The starting design was a nanobody of 113 residues, set against a cyanovirin-N domain-containing protein from Apiospora. No experiments were used: all structures and binding effects here were computational predictions.

Target sequence: MQAFRIFVAIFLGITSVAADSSSGNFTSNCPIWFLNDAGTQLTAKCNDDNWMPTCSQLDLNQCFEDDNGSLRWAASGNAFNGGNGCSSCKMTGYASIQCSCLSDDGKTSGNSVKDLNENIHNHNGYLGCFNATAANCTRSD

Starting nanobody: DVQLQASGGGSVQAGGSLRLSCVASQNISRFPYLGWYRQVPGSQRERVALIYNGRTKYAGSVEGRFTISRDNAKNSIYLQMNNLKPEDSAVYYCRAEDWDEYWGQGTQVTVSS

Predicted starting complex, target first:
């Protein structure tokens, strides 16, 4: 994860932030979203560059790791795979996710909350985090 | 499921005004996306005006002349079109979208010079 600070002041002559794959704020152009029942996939309908709603599904394993019982933003962090990870995820607040995450030894768990707007973006109708781009929506089973 | 009925088109001289209406068969507050599109035969539909997430957007060619609005009590979306130009002539379609998209049948607008 790249930390962008006020250093974008070097963007002389460009008024928009040149945010790349780490830019967040998906809710500004995605008016509807939900987590799947497992809490590992974010689905949203987002405006593309042509004002057309686009449905995409982002595997949150591409966005988070379990850092010894805490959610942490990490490219391909696989927080929700395996037995020593995060589970029982749900939406909380406006666009935050709350999960139960196991410590590295698997003996303790605690709730961890992350605001999805910190690092999930909409690029041309598709959700993303880091360099991951969500897939088109599939029909539900 | 959801039906949209567009109306209010017609013929008008350049510089005139028209108000389009689109009545939905269901409560329009369920739709995060509400909009108007237009199509000239042989061309793709183009975006005219959109309400989404409480915000409005307009095509550059109509900004300042057209106003989209909604009336939840009447399940209706409107397009007020002022200072009409011949290039505004088209079939106008309303659209409502949540996880699915719904279109009105269209209403013809003809602007003569």
């Amino acid at each position: 994860m790249q930390a962008f600070r006020i250093f974008v002041a070097i963007f002389l002559g460009i008024t928009s932030v040149a945010a790349d794959s780490s830019s967040g704020n998906f809710t500004s152009n995605c008016p509807i979203w939900f987590l799947n029942d497992a809490g590992t996939q974010l689905t949203a309908k987002c405006n593309d560059d042509n004002w057309m709603p686009t449905c995409s599904q982002l595997d949150l394993n591409q966005c988070f790791e379990d850092d010894n019982g805490s959610l942490r933003w990490a490219a391909s962090g696989n927080a929700f795979n395996g037995g020593n990870g995060c589970s029982s995820c749900k939406m909380t607040g406006y666009a935050s996710i709350q999960c139960s995450c196991l410590s590295d030894d698997g003996k303790t768990s605690g709730n961890s909350v992350k605001d999805l707007n910190e690092n999930i973006h909409n690029h041309n109708g598709y959700l993303g985090c880091f360099n991951a781009t969500a897939a088109n929506c599939t029909r539900s089973d | 499921d959801v039906q949209l009925q567009a109306s209010g088109g017609g013929s008008v001289q350049a510089g005139g005004s028209l108000r389009l209406s689109c009545v939905a068969s269901q409560n329009i507050s369920r739709f995060p996306y509400l909009g108007w599109y237009r199509q000239v035969p042989g061309s793709q539909r183009e975006r005219v005006a959109l309400i989404y997430n409480g915000r409005t957007k307009y095509a550059g060619s109509v900004e300042g002349r057209f106003t989209i609005s909604r009336d939840n009590a009447k399940n209706s979306i409107y397009l007020q079109m002022n200072n009409l130009k011949p290039e505004d002539s088209a079939v106008y379609y309303c659209r409502a979208e949540d996880w699915d998209e719904y279109w009105g049948q269209g209403t013809q607008v003809t602007v003569s010079s």

Residues are numbered sequentially along each chain, not by an antibody scheme. The nanobody's CDR3 lay along the target's strands, with W99 against target residues I32 to F34 and T43 to K45. Beside it, binder E97 formed a salt bridge with the target's K45. In CDR1, P32 and Y33 covered the target's P31. CDR2 met the target's N47 and W51, while framework residue R47 hydrogen-bonded to the backbone of target N50.

## Trial 1: position 98

We begin in CDR3, with D to Q at position 98, where the aspartate made a backbone hydrogen bond with target K45. Due to this substitution, the predicted interaction was undermined. The variant could not be placed reliably. Glutamine has the same backbone, so the loss of negative charge near the lysine may have mattered.

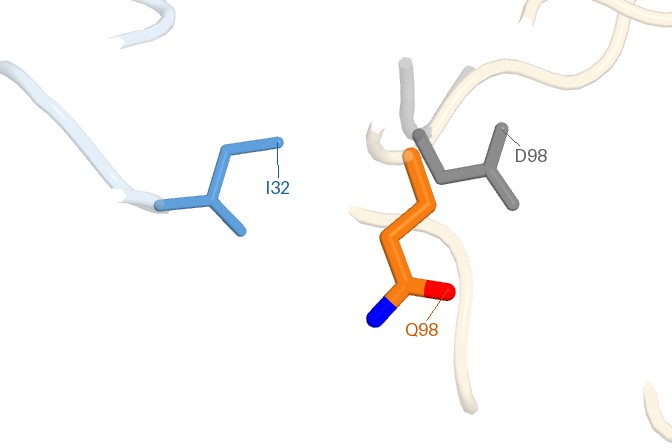
D to Q at position 98 near target I32, with the old side chain gray, the new one orange and target residues blue. Each close-up shows one of several predicted models, with close polar atoms joined by dashes; the text follows the consensus of the predictions, so the two can differ.

## Trial 2: position 100

Next came D to Y at position 100, which had no consistent contact with the target. This left the nanobody about as good a predicted binder. The tyrosine only grazed target K45, although binder Y52 gained contact with target N29. Position 100 seemed peripheral, and the starting design remained the current lead.

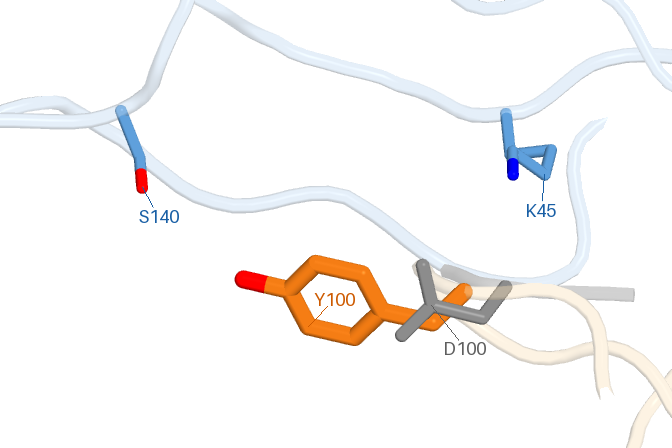
D to Y at position 100, with target K45 and S140.

## Trial 3: positions 33, 52 and 58

This trial combined Y to Q at position 33, Y to S at position 52 and Y to T at position 58. Y33 had touched target P31 and P53 and hydrogen-bonded to N47; binder Y52 had leaned on that same asparagine, and Y58 had no regular partner. Once these were introduced, the predicted interaction strengthened, giving a new current lead.

Q33 kept target P31 and the N47 bond, while S52 and T58 made only slight contact. The pose shifted: binder framework residues Y37, R45 and R47 gained hydrogen bonds to the target's D49 to W51 stretch, and binder D98 lost its bond to K45. Removing bulk may have let the nanobody settle differently, but no single substitution could be credited.

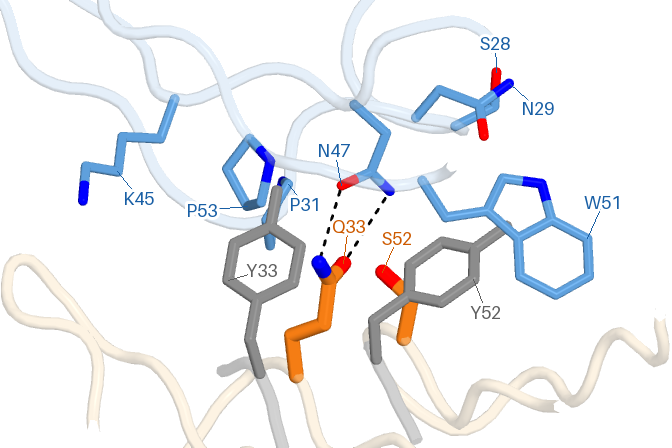
Y to Q at position 33 and Y to S at position 52, with target P31, N47, W51 and P53.

## Trial 4: positions 99 and 100

Then came W to I at position 99 and D to S at position 100. The tryptophan had spread from target I32 and F34 across to K45, which the aspartate merely brushed. Due to the pair, the modelled interaction was severely undermined. No dependable pose emerged. The likelier cause was isoleucine, which lacks a broad, flat ring to cover those strands.

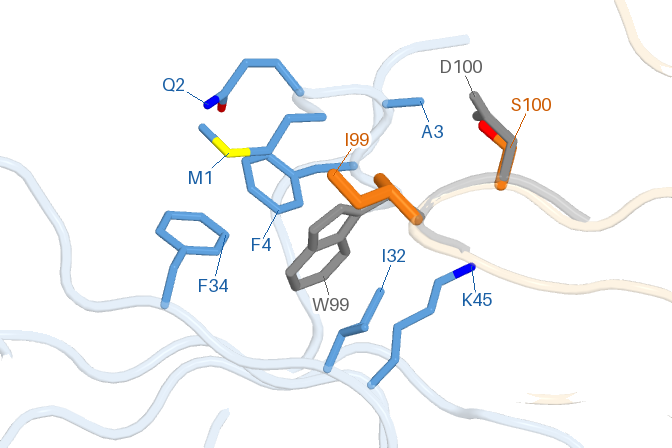
W to I at position 99 and D to S at position 100, laid onto the earlier pose, with target I32, F34 and K45.

## Trial 5: position 99

W to Y at position 99 changed the same strand-covering residue on its own. It left the nanobody a much weaker predicted binder. Its placement became uncertain, so an aromatic ring alone was not enough. Perhaps the hydroxyl found no partner on this largely nonpolar patch.

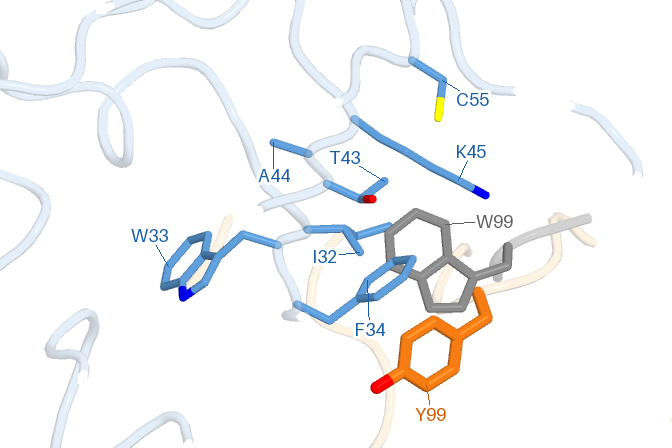
W to Y at position 99, with target I32, F34, T43, K45 and C55.

## Trial 6: positions 59 and 100

A to M at position 59 was paired with D to E at position 100. The old residues had lightly touched target W51 and K45, respectively. Once both were introduced, the computed interaction weakened sharply. The model found no convincing pose, and such marginal contacts did not explain why.

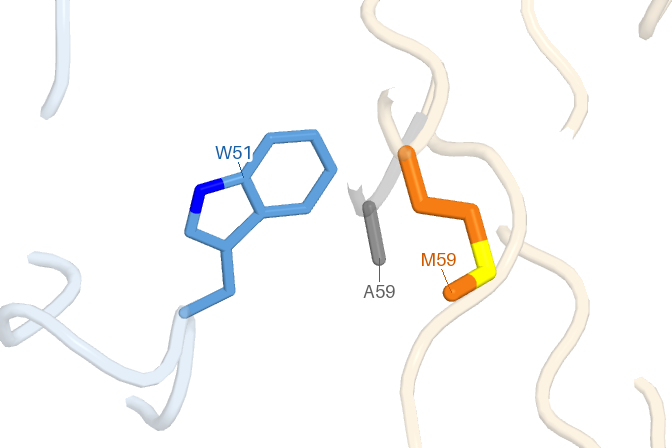
A to M at position 59, with target W51.

## Trial 7: position 33

Now take Q to F at position 33, where glutamine touched target P31 and hydrogen-bonded to N47. Due to this substitution, the predicted interaction was reinforced, and the variant became the current lead.

The ring lay against target P31, I32, K45, N47 and P53, and binder S52 took over the hydrogen bond to N47. Binder N53 moved its bonding from target P31 to T27 and S28, while framework bonds to target N50 were lost. Prolines and the stem of a lysine offer nonpolar surface, which phenylalanine probably covered better.

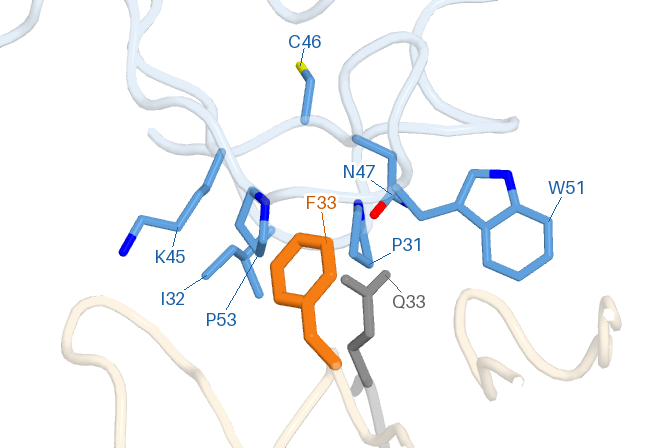
Q to F at position 33, with target P31, I32, K45, N47 and P53.

## Trial 8: positions 33, 97 and 98

This trial made F to G at position 33, E to Q at position 97 and D to N at position 98. F33 had filled the space between the target's prolines, while E97 held target K45 by a salt bridge and D98 by a backbone bond. Together these left the nanobody a far weaker predicted binder. All three replacements made only glancing contact. Losing the ring, the charges or both could have been responsible.

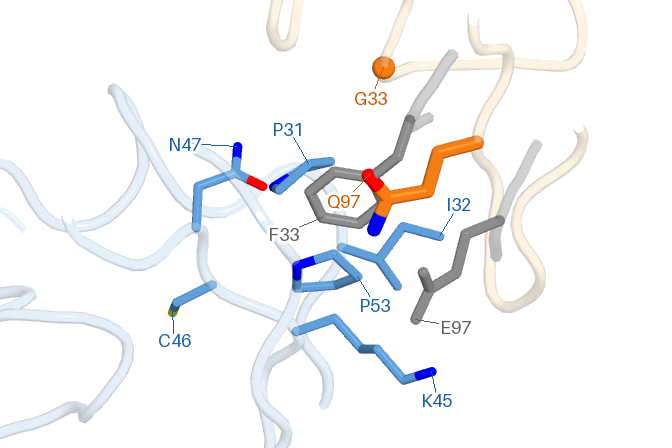
F to G at position 33 and E to Q at position 97, with target P31, K45, N47 and P53.

## Trial 9: positions 99 and 100

Next were W to F at position 99, which covered the target's strands as far as C55, and D to Y at position 100, which skimmed target K45. Once they were introduced, the predicted interaction persisted essentially unaltered, and the current lead stayed. F99 kept most of the patch, though not target W33 or the backbone bond to K45; Y100 found no lasting partner. Phenylalanine's adequacy suggested that tyrosine's trouble at 99 had been its hydroxyl.

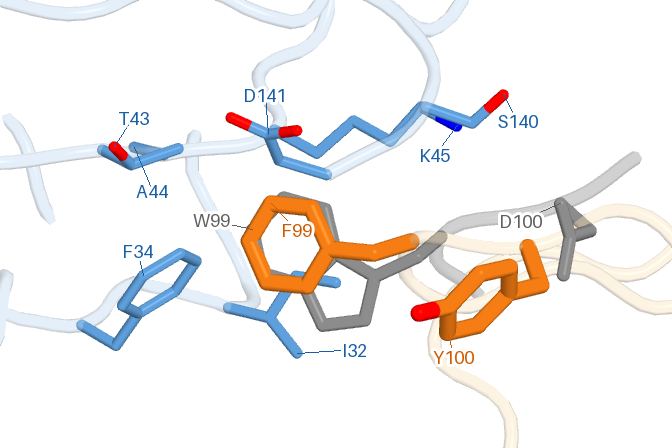
W to F at position 99 and D to Y at position 100, with target I32, F34, T43 and K45.

## Trial 10: position 98

D to E at position 98 lengthened the residue whose backbone bonded to target K45. With this substitution, the modelled interaction was largely undisturbed, and the current lead was retained. The bond survived. Since glutamate was tolerated and similarly sized glutamine had not been, charge seemed more important than length, although those trials began from different designs.

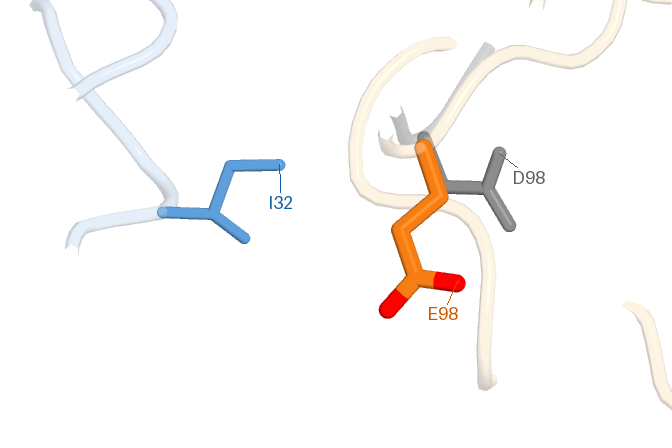
D to E at position 98, with target I32.

## Trial 11: positions 52, 97 and 99

Here we had S to T at position 52, E to D at position 97 and W to F at position 99. The old residues had supplied, respectively, the hydrogen bond to target N47, the salt bridge to K45 and the cover over the strands. The combination left the nanobody a stronger predicted binder, and it became the current lead.

All three roles were preserved. T52 also reached target P31, and binder F33 gained target C46, though binder N53 lost its bonds to target T27 and S28. A snugger fit was plausible, but the individual contributions were not separated.

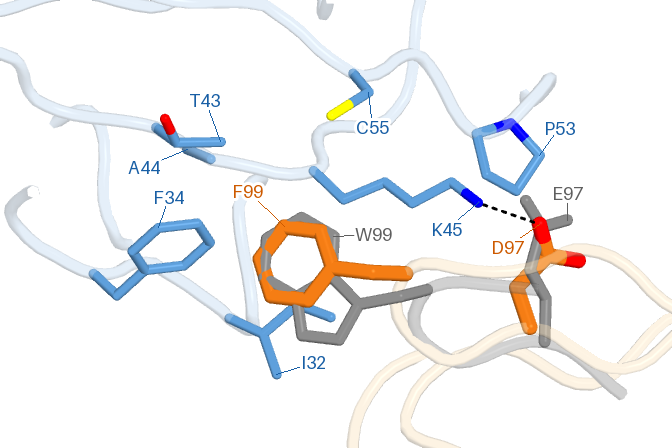
W to F at position 99 and E to D at position 97, with target I32, F34, K45 and P53.

## Trial 12: positions 33, 52 and 97

Then came F to Y at position 33, T to Y at position 52 and D to E at position 97. F33 and T52 had shared target P31 and N47, and D97 had paired with target K45. Once these were introduced, the predicted interaction weakened greatly. The salt bridge remained, but Y33 lost target K45 and C46 and replaced residue 52 as the hydrogen-bond partner of N47. Two tyrosines may have crowded this spot.

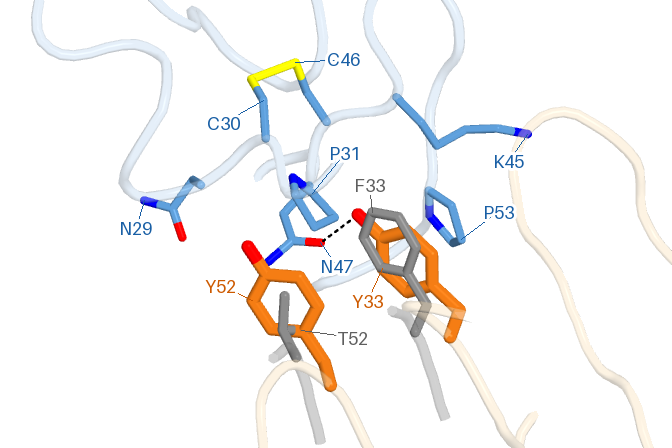
F to Y at position 33 and T to Y at position 52, with target P31, K45, C46 and N47.

## Trial 13: positions 53 and 58

In CDR2, N to D at position 53 accompanied T to Y at position 58. The asparagine had rested on target P31, and the threonine had brushed target W51. Due to the pair, the predicted interaction was reinforced, and this became the current lead.

Neither new residue made much contact. Instead, binder R55 gained a hydrogen bond to target N29, T52 settled against target N47, and binder R47 switched its bond from target D49 to N50. Binder Y37 lost its bond to target W51. The benefit seemed indirect, perhaps through the loop's positioning.

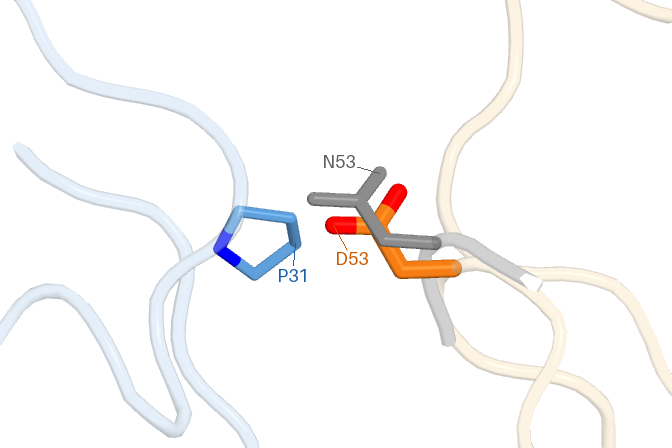
N to D at position 53, with target P31.

## Trial 14: positions 56 and 98

T to I at position 56 came with D to L at position 98. T56 had just reached target W51, and D98 had its backbone bond to target K45. These left the nanobody a much weaker predicted binder. It had no trustworthy pose. That fitted a preference for an acid at 98, though isoleucine could also have contributed.

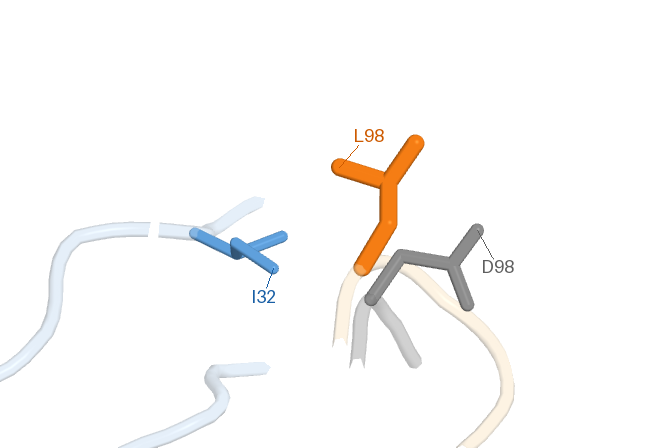
D to L at position 98, with target I32.

## Trial 15: positions 95 and 97

This trial made R to L at position 95 and D to N at position 97. Both old residues had touched target P53, and D97 had carried the salt bridge to K45. Once they were introduced, the computed interaction weakened markedly. L95 fell out of contact, N97 offered only a neutral hydrogen bond to K45, and binder F33 and T52 lost some packing. The missing salt bridge was a likely cause, but it was not isolated.

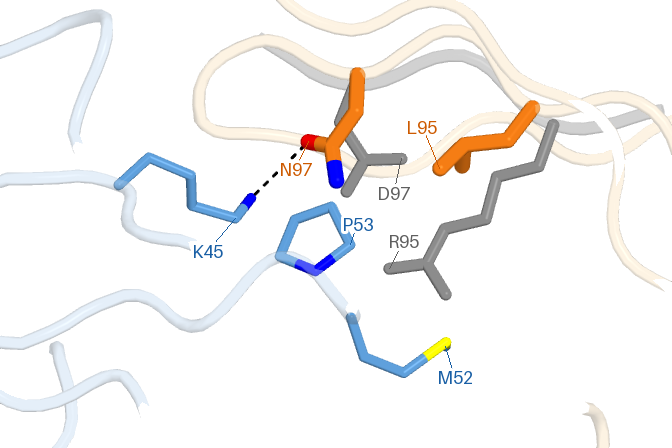
D to N at position 97 and R to L at position 95, with target K45, M52 and P53.

## Trial 16: positions 33, 53 and 99

Next were F to Y at position 33, D to G at position 53 and F to W at position 99. F33 had sat between target P31 and P53, D53 had grazed P31, and F99 had covered the strands. Due to these substitutions, the predicted interaction was badly undermined. W99 kept the same partners, but Y33 lost target C46, binder T52 lost its packing against target P31 and N47, and binder R55 lost its bond to target N29. Suspicion therefore fell on positions 33 and 53.

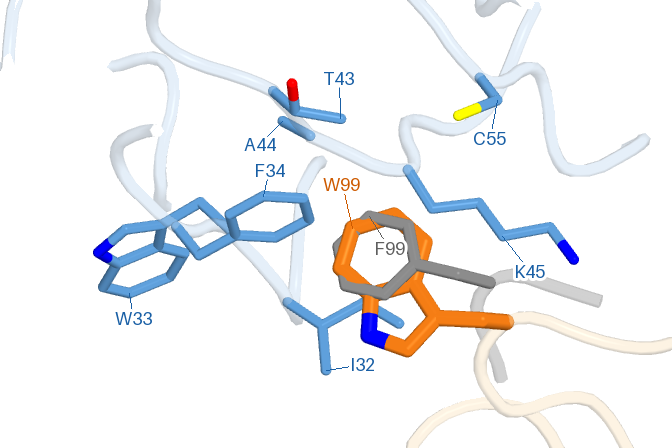
F to W at position 99, with target I32, W33, F34, K45 and C55.

## Trial 17: positions 32, 33 and 99

P to M at position 32 joined F to L at position 33 and F to N at position 99. The proline had lain against target P31 and I32, beside the surfaces covered by the two phenylalanines. The set left the nanobody a far weaker predicted binder. No pose could be assigned with confidence. Removing both aromatic rings and a loop-stiffening proline probably cost too much nonpolar fit.

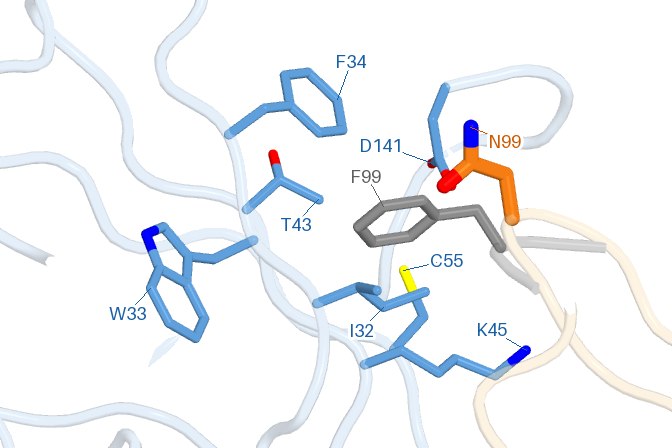
F to N at position 99, laid onto the earlier pose, with target I32, F34, T43 and K45.

## Trial 18: position 33

F to Y at position 33 was made alone, at the ring touching target P31, K45, C46, N47 and P53. Once it was introduced, the predicted interaction weakened drastically. Y33 hydrogen-bonded to target N47 but lost C46, while binder T52 lost both its N47 bond and its contact with P31. The hydroxyl apparently displaced a better arrangement, which may also have happened in trials 12 and 16.

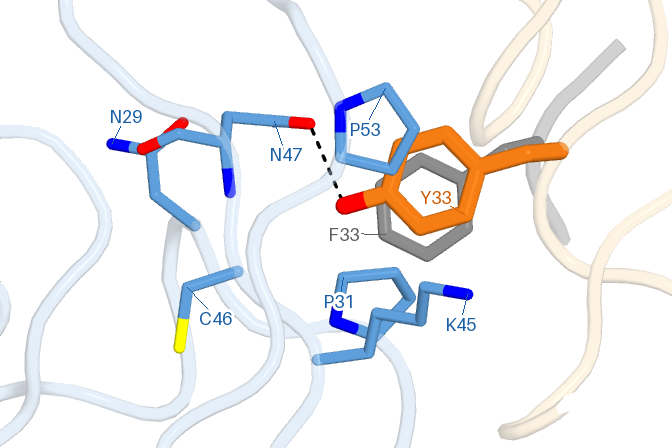
F to Y at position 33, with target P31, K45, C46, N47 and P53.

## The design and its target

The best design overall came from trial 13, with a confidently modelled interface and far better predicted binding than the start. It carried Y to F at position 33, Y to T at position 52, N to D at position 53, E to D at position 97 and W to F at position 99. Position 58 had returned to tyrosine.

Final nanobody: DVQLQASGGGSVQAGGSLRLSCVASQNISRFPFLGWYRQVPGSQRERVALITDGRTKYAGSVEGRFTISRDNAKNSIYLQMNNLKPEDSAVYYCRADDFDEYWGQGTQVTVSS

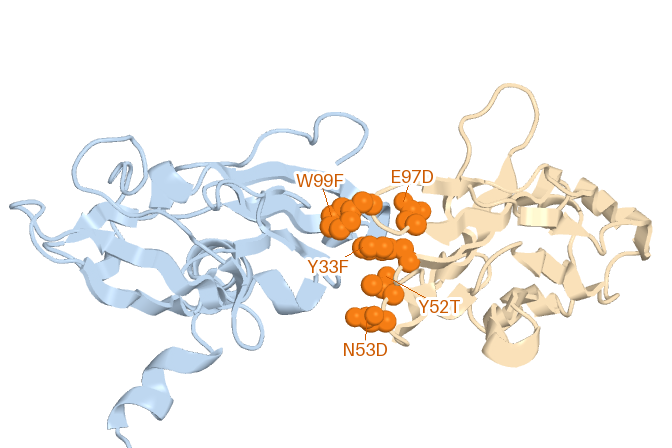
The final complex, with the target pale blue, the binder pale orange and side chains that differ from the start as orange spheres.

So what did this target want? The predictions favored two aromatic anchors on the binder: phenylalanine at 33, between target P31 and P53, and phenylalanine or tryptophan at 99, over the strands bearing target I32, F34 and K45. They favored acids at 97 and 98, the first forming a salt bridge with K45, and a small hydroxyl-bearing residue at 52 to bond with target N47. Around that core, binder Y37, R47, L50, R55 and K57 held the target's N50 to M52 stretch, though none was substituted.

The predictions argued against tyrosine at either anchor and against neutralizing the acids. Designs with nonaromatic residues at 99, or with tyrosine restored at 52, also fared poorly, although those substitutions always came with others.